# Redesigning an antibody against an archaeal DUF2958 domain-containing protein

The target was a DUF2958 domain-containing protein from Archaea.

Target sequence: MSRKFCDLSSKDLALLPALTFDHSCIGQEIIFMHLYNKKGMNWYLAEYGPISKRFFGFFENKTDGLTSGQCRYEEILAWAKKGPDWEPLIDESWRPVAAGEIPILVEYIKLMILQPDLT

Starting antibody Fv, with each chain numbered sequentially: VH: EVQLQQSGPELVKPGASVKISCKASGYFFSNLLIHWVKQSHGKSLEWVGYTDDLRNKIGYNQKFKSKATLTLDNSSRTAYMELRSLTSEDSAVYYCVRQILTLKHWGRFYWGQGTTLTVSS VL: DIKMTQSPSSMYASLGERVTITCKASQGVSDYLSWFQQKPGKSPKTLIYRTSNLADGVPSRFSGSGSGQDYSLTISSLEYEDMGIYYCLQNYKKPLTFGAGTKLELK

A model of the two together, with the target as the first chain:
């Protein structure tokens, strides 16, 4: 069965490139890791800063749908405290792929790309 | 839920500078996109500019480009607006406004409580 | 700059009355149009975003419509708590620009 997020080693995390701070081309980000839980949350992780212990990626829940940004390693870990159905699990079948090639991210990415540059 | 907490009222003399803060809470998965808005005499609303955390961008209304400096501290999730060379025309209520970038709430705006600036000789 | 012309500047209305406030942009804003309500001494509150989407916690008597340059906010049956000033905002092009406001008072 799938490993828990809490079982990831530093070696596993080292497969993700370091954090960057300009994501104007967000659809070109490579998603190296996918996490999920039984409550319909998904984490699509692209980058990891081992010093700051922060990921950059895409995140989904039922209330807000998809978004992107940073989240802390500890914040992902803490979901398990809500109960066994909330525990983040590693998608062991996942293979690295560009965010823009993942169908469930496409609507969000289109909004980000087409947002007027007034902001 | 999303909340924006601004720093308290300011009473300052002409020629001085002031820095107003805006701390965001709520959607910890999403980036900060913070706009600043000036309201003069409880009436007209004017956009000052914005900071975009995700794209590492800052933009200004040309009218305010020489008056305001916008910054963002991602680690404390706090946006700042500094107003310089203050005159009585800068007396107003200033709001920070968060624009939401989650798929289901795309384009919603949440307003801070406002910071009253009074520039008096 | 996109000029937002809001009408009327003020109005009186009775409880239960249907109220319509309009906002005309000097060029098309592609549905990037929001409506806010502001009560005396308070910050604005979002009512409608992207032309017709009702913000959380806003009563269903509020609705938004329009396209291109012409947009409307409608209150289907006026309530006492609906008194205040209403603003439109375009966020299609910088600088973002607001309407001058519509003051809604009880008749």
């Amino acid at each position: 069965m799938s490993r828990k997020f809490c079982d990831l080693s530093s070696k596993d995390l080292a497969l993700l490139p370091a954090l960057t701070f300009d994501h104007s081309c967000i659809g070109q980000e490579i998603i190296f890791m996918h996490l999920y839980n039984k409550k319909g949350m998904n984490w699509y992780l692209a980058e990891y800063g081992p010093i700051s212990k922060r990921f950059f990626g895409f995140f989904e829940n039922k209330t807000d749908g998809l978004t992107s940004g940073q989240c802390r390693y500890e914040e992902i870990l803490a979901w398990a405290k809500k109960g066994p159905d909330w525990e983040p699990l590693i998608d062991e079948s996942w293979r690295p792929v560009a965010a823009g090639e993942i169908p469930i991210l496409v609507e969000y990415i289109k909004l980000m790309i087409l947002q007027p540059d007034l902001t | 839920e999303v909340q924006l907490q601004q720093s308290g009222p300011e009473l300052v003399k002409p020629g001085a500078s002031v820095k107003i803060s805006c701390k965001a809470s709520g959607y910890f998965f999403s980036n900060l996109l913070i706009h600043w808005v000036k309201q003069s005499h409880g009436k007209s609303l004017e956009w000052v500019g914005y900071t975009d955390d995700l794209r590492n961008k800052i933009g200004y209304n040309q009218k305010f480009k020489s008056k305001a400096t916008l910054t963002l501290d991602n680690s404390s999730r706090t946006a700042y607006m500094e107003l310089r060379s203050l005159t009585s025309e800068d007396s107003a209520v200033y709001y920070c406004v968060r624009q939401i970038l989650t798929l289901k709430h795309w384009g919603r705006f949440y307003w801070g409580q406002g910071t009253t600036l009074t520039v008096s000789s | 700059d996109i000029k937002m012309t809001q009408s009327p500047s003020s109005m009186y209305a009775s409880l239960g009355e249907r109220v319509t406030i309009t906002c005309k942009a000097s060029q098309g804003v592609s549905d990037y149009l929001s409506w806010f309500q502001q009560k005396p001494g308070k910050s604005p509150k979002t009512l409608i975003y992207r032309t017709s989407n009702l913000a959380d916690g806003v009563p269903s008597r509020f609705s938004g419509s329009g396209s291109g340059q012409d947009y409307s906010l409608t209150i289907s049956s006026l309530e006492y708590e609906d008194m205040g000033i209403y603003y439109c905002l375009q966020n299609y092009k910088k600088p973002l620009t607001f309407g001058a406001g519509t003051k809604l008072e009880l008749k």

All structures and outcomes here are computed predictions, with no measured affinity behind them.

## The target's tail and the loops around it

The first trial put alanine in place of VL Lys94, which rested against the target's Leu118. (Residues marked VH or VL are the antibody's; unmarked ones are the target's.) The variant outperformed the start in silico and became the working design. VL Ala94 kept the contact, suggesting that a small nonpolar group suited this leucine better than a long, charged one.

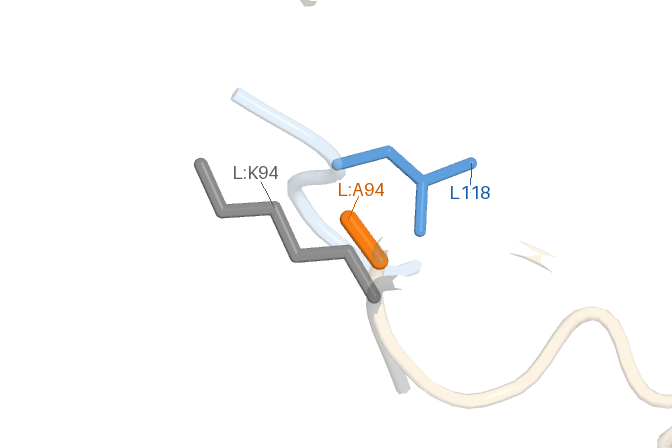
Alanine in place of VL Lys94 beside Leu118, with the old side chain gray, the new one orange and target residues blue. Dashes in these pictures mark polar contacts in a single prediction; the text goes by what most predictions agree on, which may be fewer bonds.

Trial 2 combined tyrosine in place of VH Arg55, glutamine in place of VH Lys57 and isoleucine in place of VL Tyr92. The arginine had hydrogen-bonded to the backbone of Met112 and Gln115, the lysine had formed a salt bridge with Asp117, and VL Tyr92 had grazed Pro116 and Leu118. This set underperformed badly and was dropped. The new residues touched Met112, Thr119 and Pro116, respectively, which probably could not compensate for the lost polar bonds.

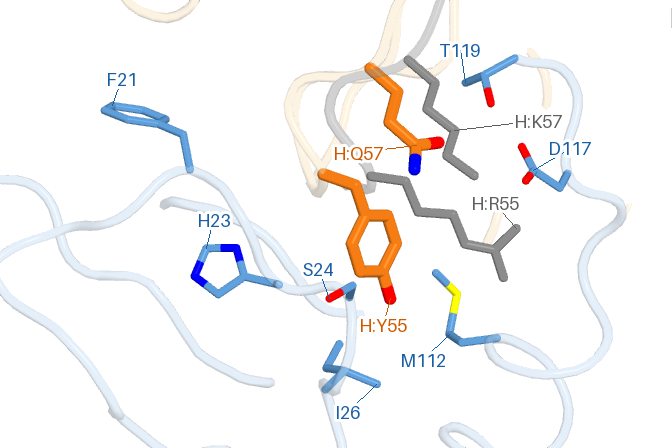
Tyrosine in place of VH Arg55 and glutamine in place of VH Lys57, with Met112, Asp117 and Thr119.

Trial 3 introduced methionine in place of VH Phe29, serine in place of VH Tyr50 and arginine in place of VL Tyr32. These aromatics had met Cys71 and Glu75, Leu118 and Thr119, and Leu114 and Pro116, respectively. Performance held level, so the working design stayed. VH Met29 found no steady partner and VH Ser50 lost a hydrogen bond to the Leu118 backbone, while VL Arg32 preserved one to Leu114. A new contact between VH His35 and Leu118 may have offset the losses.

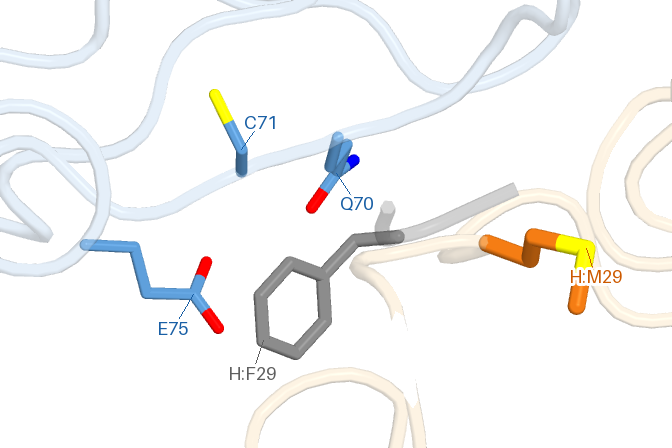
Methionine in place of VH Phe29, with Gln70, Cys71 and Glu75.

## Around the target's Met112 and Gln115

Trial 4 isolated tyrosine in place of VH Arg55, the hydrogen-bond partner of Met112 and Gln115. It underperformed in silico and was discarded. The ring lay against His23, Ser24 and Met112 without making those bonds, and VH Tyr50 lost its bond to Leu118. Arginine's long reach and hydrogen-bond donors seemed to suit the exposed backbone here.

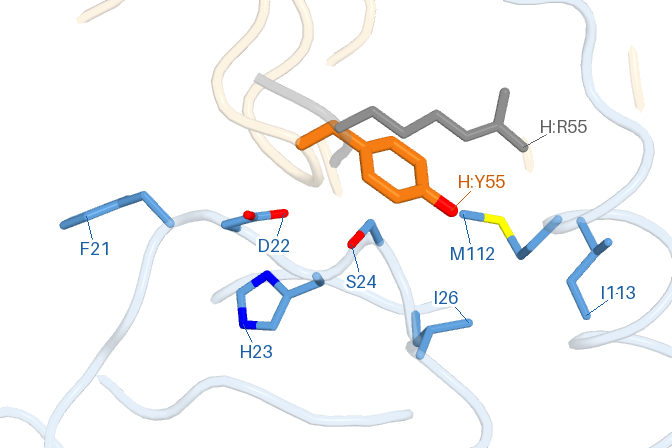
Tyrosine in place of VH Arg55, with His23, Ser24 and Met112.

In trial 5, phenylalanine stood in place of VH Trp106, which had covered Tyr108, Leu111, Met112 and Gln115. The result was about even, and tryptophan stayed. The smaller ring still reached all but Gln115, apparently enough for this greasy helical surface.

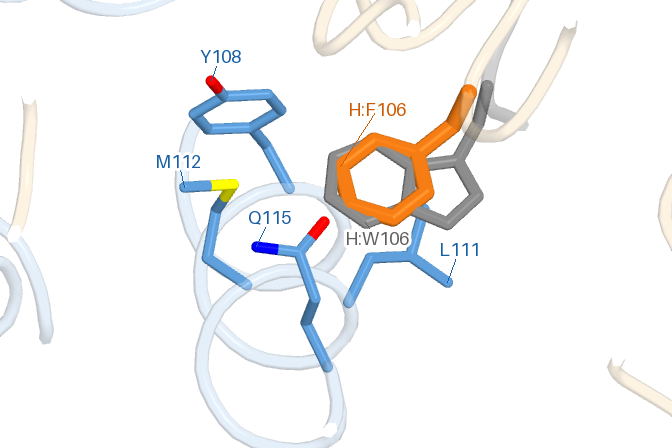
Phenylalanine in place of VH Trp106, with Tyr108, Leu111, Met112 and Gln115.

## Along the target's strand and neighboring helix

Trial 6 brought arginine in place of VH Phe29, serine in place of VH Arg55 and asparagine in place of VH Lys104. The phenylalanine had touched Cys71 and Glu75, the arginine had bonded to Met112 and Gln115, and the lysine to Lys62 and Asp64. The trio underperformed by a wide margin and was rejected. VH Arg29 gained a salt bridge with Glu75 and VH Asn104 bonded to Thr63 and Asp64, but VH Ser55 only brushed Phe21. Losing its predecessor's bonds, along with the bridge from VH Lys57 to Asp117, plausibly outweighed the gains.

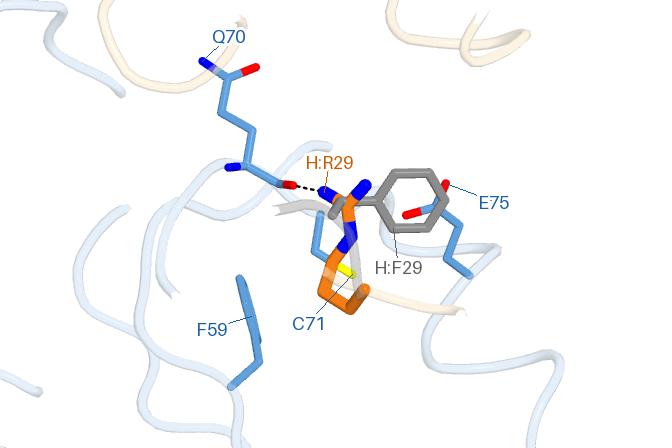
Arginine in place of VH Phe29, with Phe59, Cys71 and Glu75.

Next, trial 7 placed arginine in place of VH Lys57, asparagine in place of VH Leu101 and asparagine in place of VL Tyr92. The lysine had paired with Asp117, the leucine had touched Met112 and bonded through its backbone to Thr67, and the tyrosine had skimmed Pro116 and Leu118. Together they outperformed the working design and were carried forward. VH Arg57 kept the salt bridge, both asparagines made only faint contact, and VH Tyr27 gained a hydrogen bond to Asp64. These contacts did not clearly explain the gain.

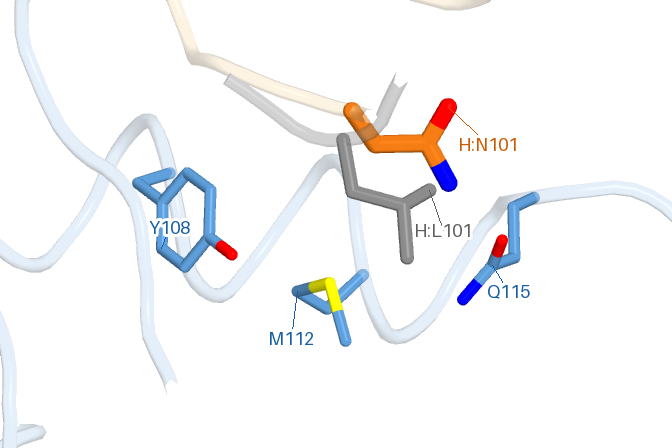
Asparagine in place of VH Leu101, with Tyr108, Met112 and Gln115.

Trial 8 used tyrosine in place of VH Leu33, threonine in place of VH Leu103 and phenylalanine in place of VH Trp106. VH Leu33 had no steady partner, VH Leu103 had paired with the backbone of Asp64 and Leu66 beside Glu107 and Tyr108, and the tryptophan had covered the helix. This combination outperformed in silico and became the working design. VH Thr103 lost the Asp64 bond but added a side-chain hydrogen bond to the Leu66 backbone. VH Tyr33 lightly met Gln115, Pro116 and Leu118, and VH Phe106 held Leu111, Met112 and Gln115. Threonine's hydroxyl may have helped, although that replacement was never isolated.

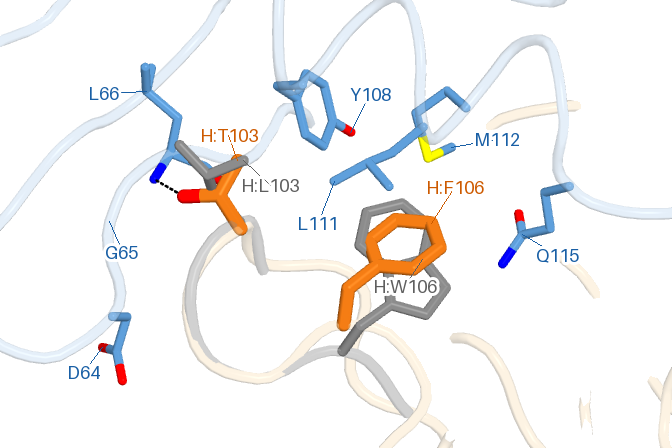
Threonine in place of VH Leu103 and phenylalanine in place of VH Trp106, with Leu66, Tyr108, Leu111 and Met112.

Trial 9 tested aspartate in place of VH Phe29, lysine in place of VH Thr103 and tyrosine in place of VH Phe109. VH Phe29 had been leaning on Phe59 and Thr67, the threonine had gripped Leu66, and VH Phe109 had no steady partner. The variant underperformed severely and was set aside. VH Asp29 sat near the like-charged Glu75, VH Lys103 lacked the side-chain bond to Leu66, and VH Tyr109 remained unengaged. Repulsion and the missing bond were both plausible causes.

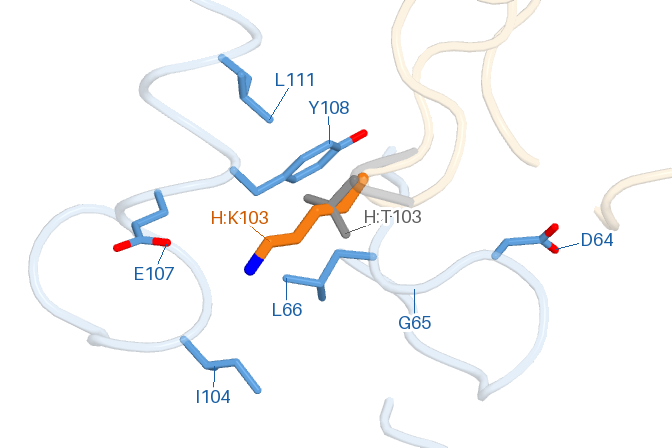
Lysine in place of VH Thr103, with Leu66, Glu107 and Tyr108.

## The VH loops and the target's sheet

Trial 10 set glutamine in place of VH Leu54, tyrosine in place of VH Arg55 and glutamine in place of VH Lys104. The leucine had contacted His23 and Phe56, the arginine Ser24, Met112 and Gln115, and the lysine Lys62, Asp64 and Gly65. It heavily underperformed the working design, which was retained. The pose shifted: VH Gln54 and VH Tyr55 both bonded to Ser68, while VH Gln104 held only Asp64. The new arrangement apparently could not make up for the old anchors.

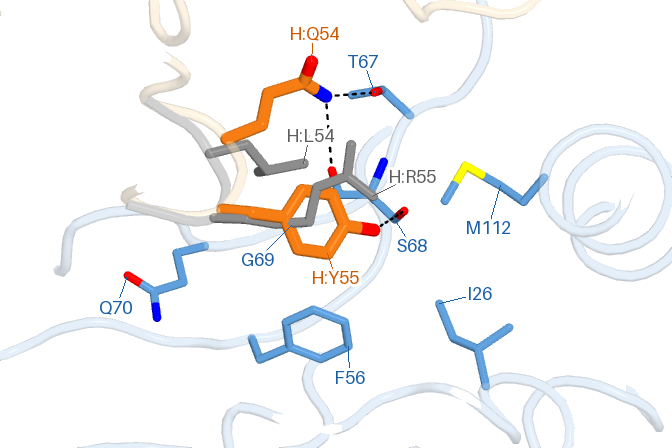
Glutamine in place of VH Leu54 and tyrosine in place of VH Arg55, with the old binder overlaid on the new pose near Phe56, Ser68 and Met112.

Trial 11 tried tyrosine in place of VH Phe28, a neighbor of Phe59. It performed comparably and was not adopted. The new ring met Met41 and Trp79 instead, perhaps trading one hydrophobic perch for another.

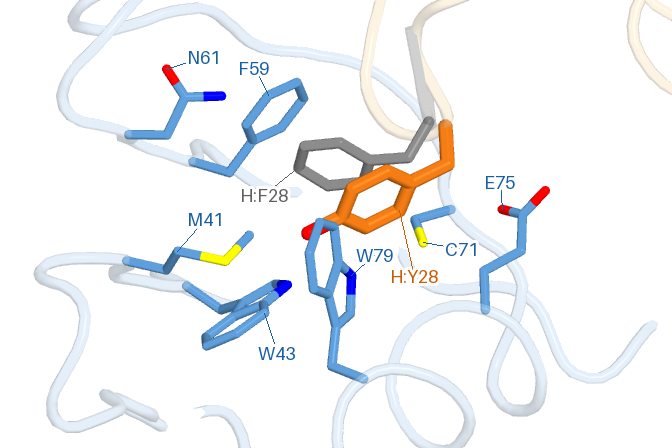
Tyrosine in place of VH Phe28, with Met41, Phe59 and Trp79.

For trial 12, valine went in place of VH Ile58, which only grazed Thr119. The outcome hardly moved, and isoleucine remained. Valine was just as peripheral, so the missing carbon probably mattered little.

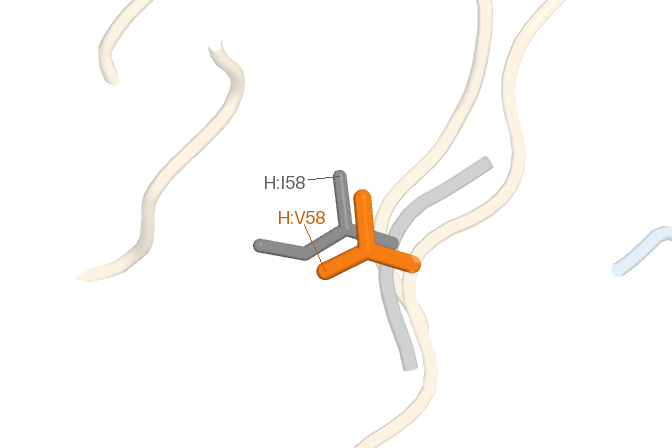
Valine in place of VH Ile58, with no target residue close enough to draw.

Trial 13 combined lysine in place of VH Ser30, tyrosine in place of VH Asn31 and asparagine in place of VH Gln99. The first two originals had hydrogen-bonded to the Gln70 backbone, and the glutamine had brushed Gln115. This design greatly underperformed in silico and was abandoned. VH Lys30 bridged to Glu75, VH Tyr31 reached Ser68, Met112 and Gln115, and VH Asn99 had no steady contact. The larger side chains may have disrupted the close fit, since the Gln70 bonds vanished, as did the bond from VH Arg55 to Gln115.

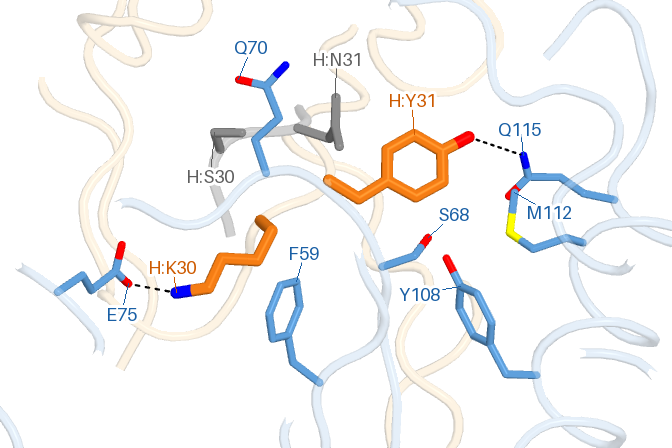
Lysine in place of VH Ser30 and tyrosine in place of VH Asn31, with the old binder overlaid on the new pose near Gln70, Glu75 and Gln115.

## From the target's helix and tail to Asp64

Trial 14 put leucine in place of VH Arg55, still bonded to Met112 and Gln115. The replacement underperformed and was not kept. Leucine merely skimmed Asp22, His23 and Ser24. As with tyrosine, a hydrophobic contact seemed a poor substitute for arginine's hydrogen bonds.

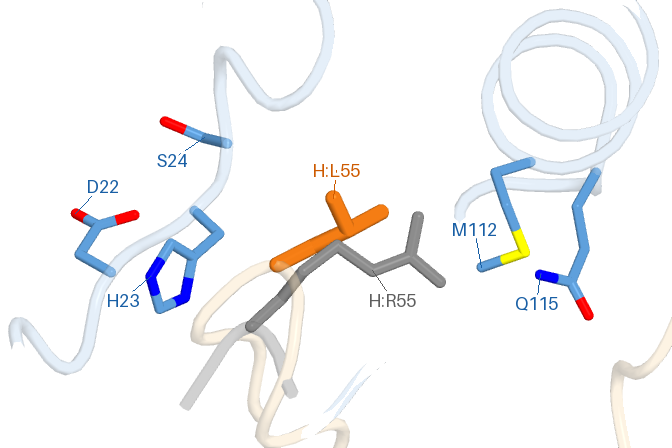
Leucine in place of VH Arg55, with Asp22, His23, Ser24, Met112 and Gln115.

Trial 15 restored leucine in place of VH Tyr33, lysine in place of VH Arg57 and tryptophan in place of VH Phe106. The tyrosine had grazed the tail, the arginine had paired with Asp117, and the phenylalanine had covered Leu111, Met112 and Gln115. The reversal underperformed, leaving the working design intact. VH Trp106 regained Tyr108, but VH Leu33 lost touch and VH Lys57 formed no salt bridge. Because the ring swap alone had earlier been neutral, the other two replacements were the likelier causes.

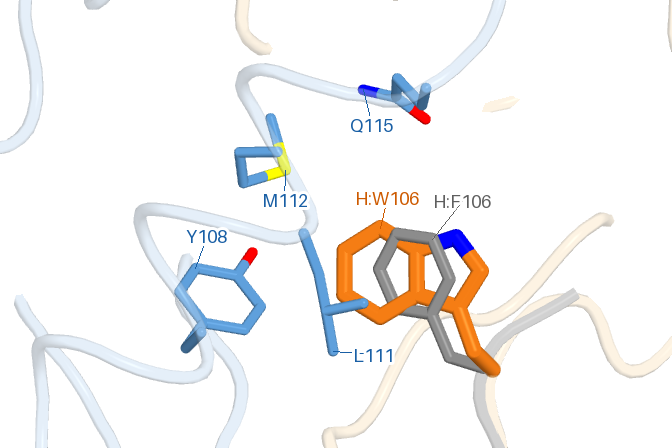
Tryptophan in place of VH Phe106, with Tyr108, Leu111, Met112 and Gln115.

Trial 16 placed isoleucine in place of VH Tyr27, which lay against Asp64. The two designs were roughly tied in silico, and tyrosine stayed. Isoleucine scarcely reached Asp64, suggesting that this contact was dispensable.

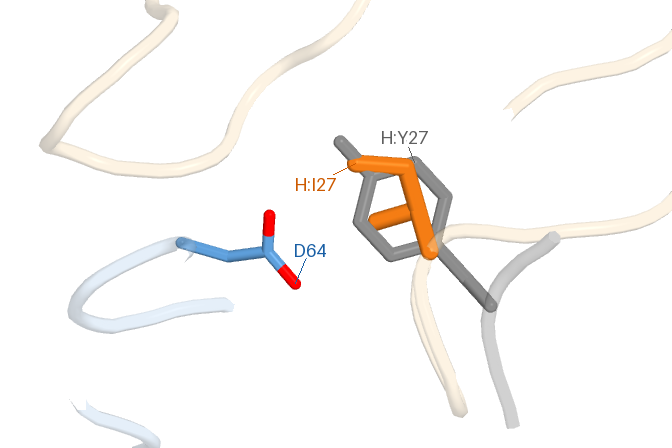
Isoleucine in place of VH Tyr27, with Asp64.

## The whole interface

The best design came from trial 8. It carried VH Tyr33, VH Arg57, VH Asn101, VH Thr103, VH Phe106, VL Asn92 and VL Ala94. With a confidently predicted interface, it far outperformed the start in silico.

Final sequence: VH: EVQLQQSGPELVKPGASVKISCKASGYFFSNLYIHWVKQSHGKSLEWVGYTDDLRNRIGYNQKFKSKATLTLDNSSRTAYMELRSLTSEDSAVYYCVRQINTTKHFGRFYWGQGTTLTVSS VL: DIKMTQSPSSMYASLGERVTITCKASQGVSDYLSWFQQKPGKSPKTLIYRTSNLADGVPSRFSGSGSGQDYSLTISSLEYEDMGIYYCLQNNKAPLTFGAGTKLELK

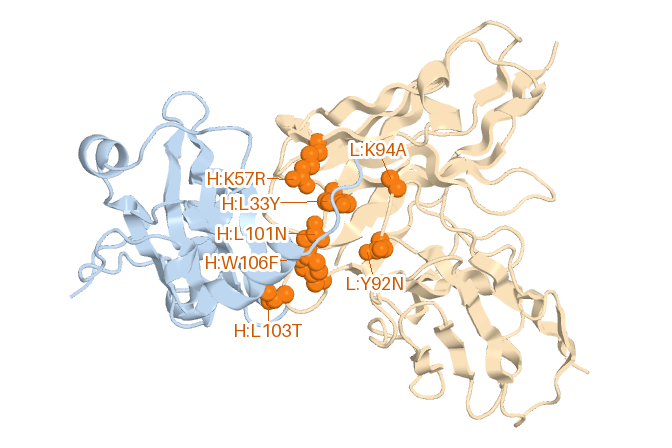
The final complex, with the target pale blue, the binder pale orange and side chains that differ from the start as orange spheres.

The predictions favored a binder that hydrogen-bonds to this target's exposed backbone. VH Arg55 was the clearest case, reaching Met112 and Gln115, and every variant lacking it underperformed. Evidence from combined replacements also favored small polar residues at VH positions 30 and 31 beside Gln70, threonine at VH 103 beside Leu66, and a positive charge, preferably arginine, at VH 57 facing Asp117. VH Lys104 and VH His105 held the loop from Lys62 to Asp64, though neither was tested alone.

The nonpolar patches were predicted to suit either tested aromatic ring at VH 106, over Leu111 and Met112, and a small alanine at VL 94, beside Leu118. VH positions 27, 28 and 58 tolerated the replacements tried. The predictions argued against hydrophobic substitutes for VH Arg55 and, less directly, against an acid near Glu75, bulky residues against Gln70, or a new salt bridge to Glu75 at the expense of established hydrogen bonds.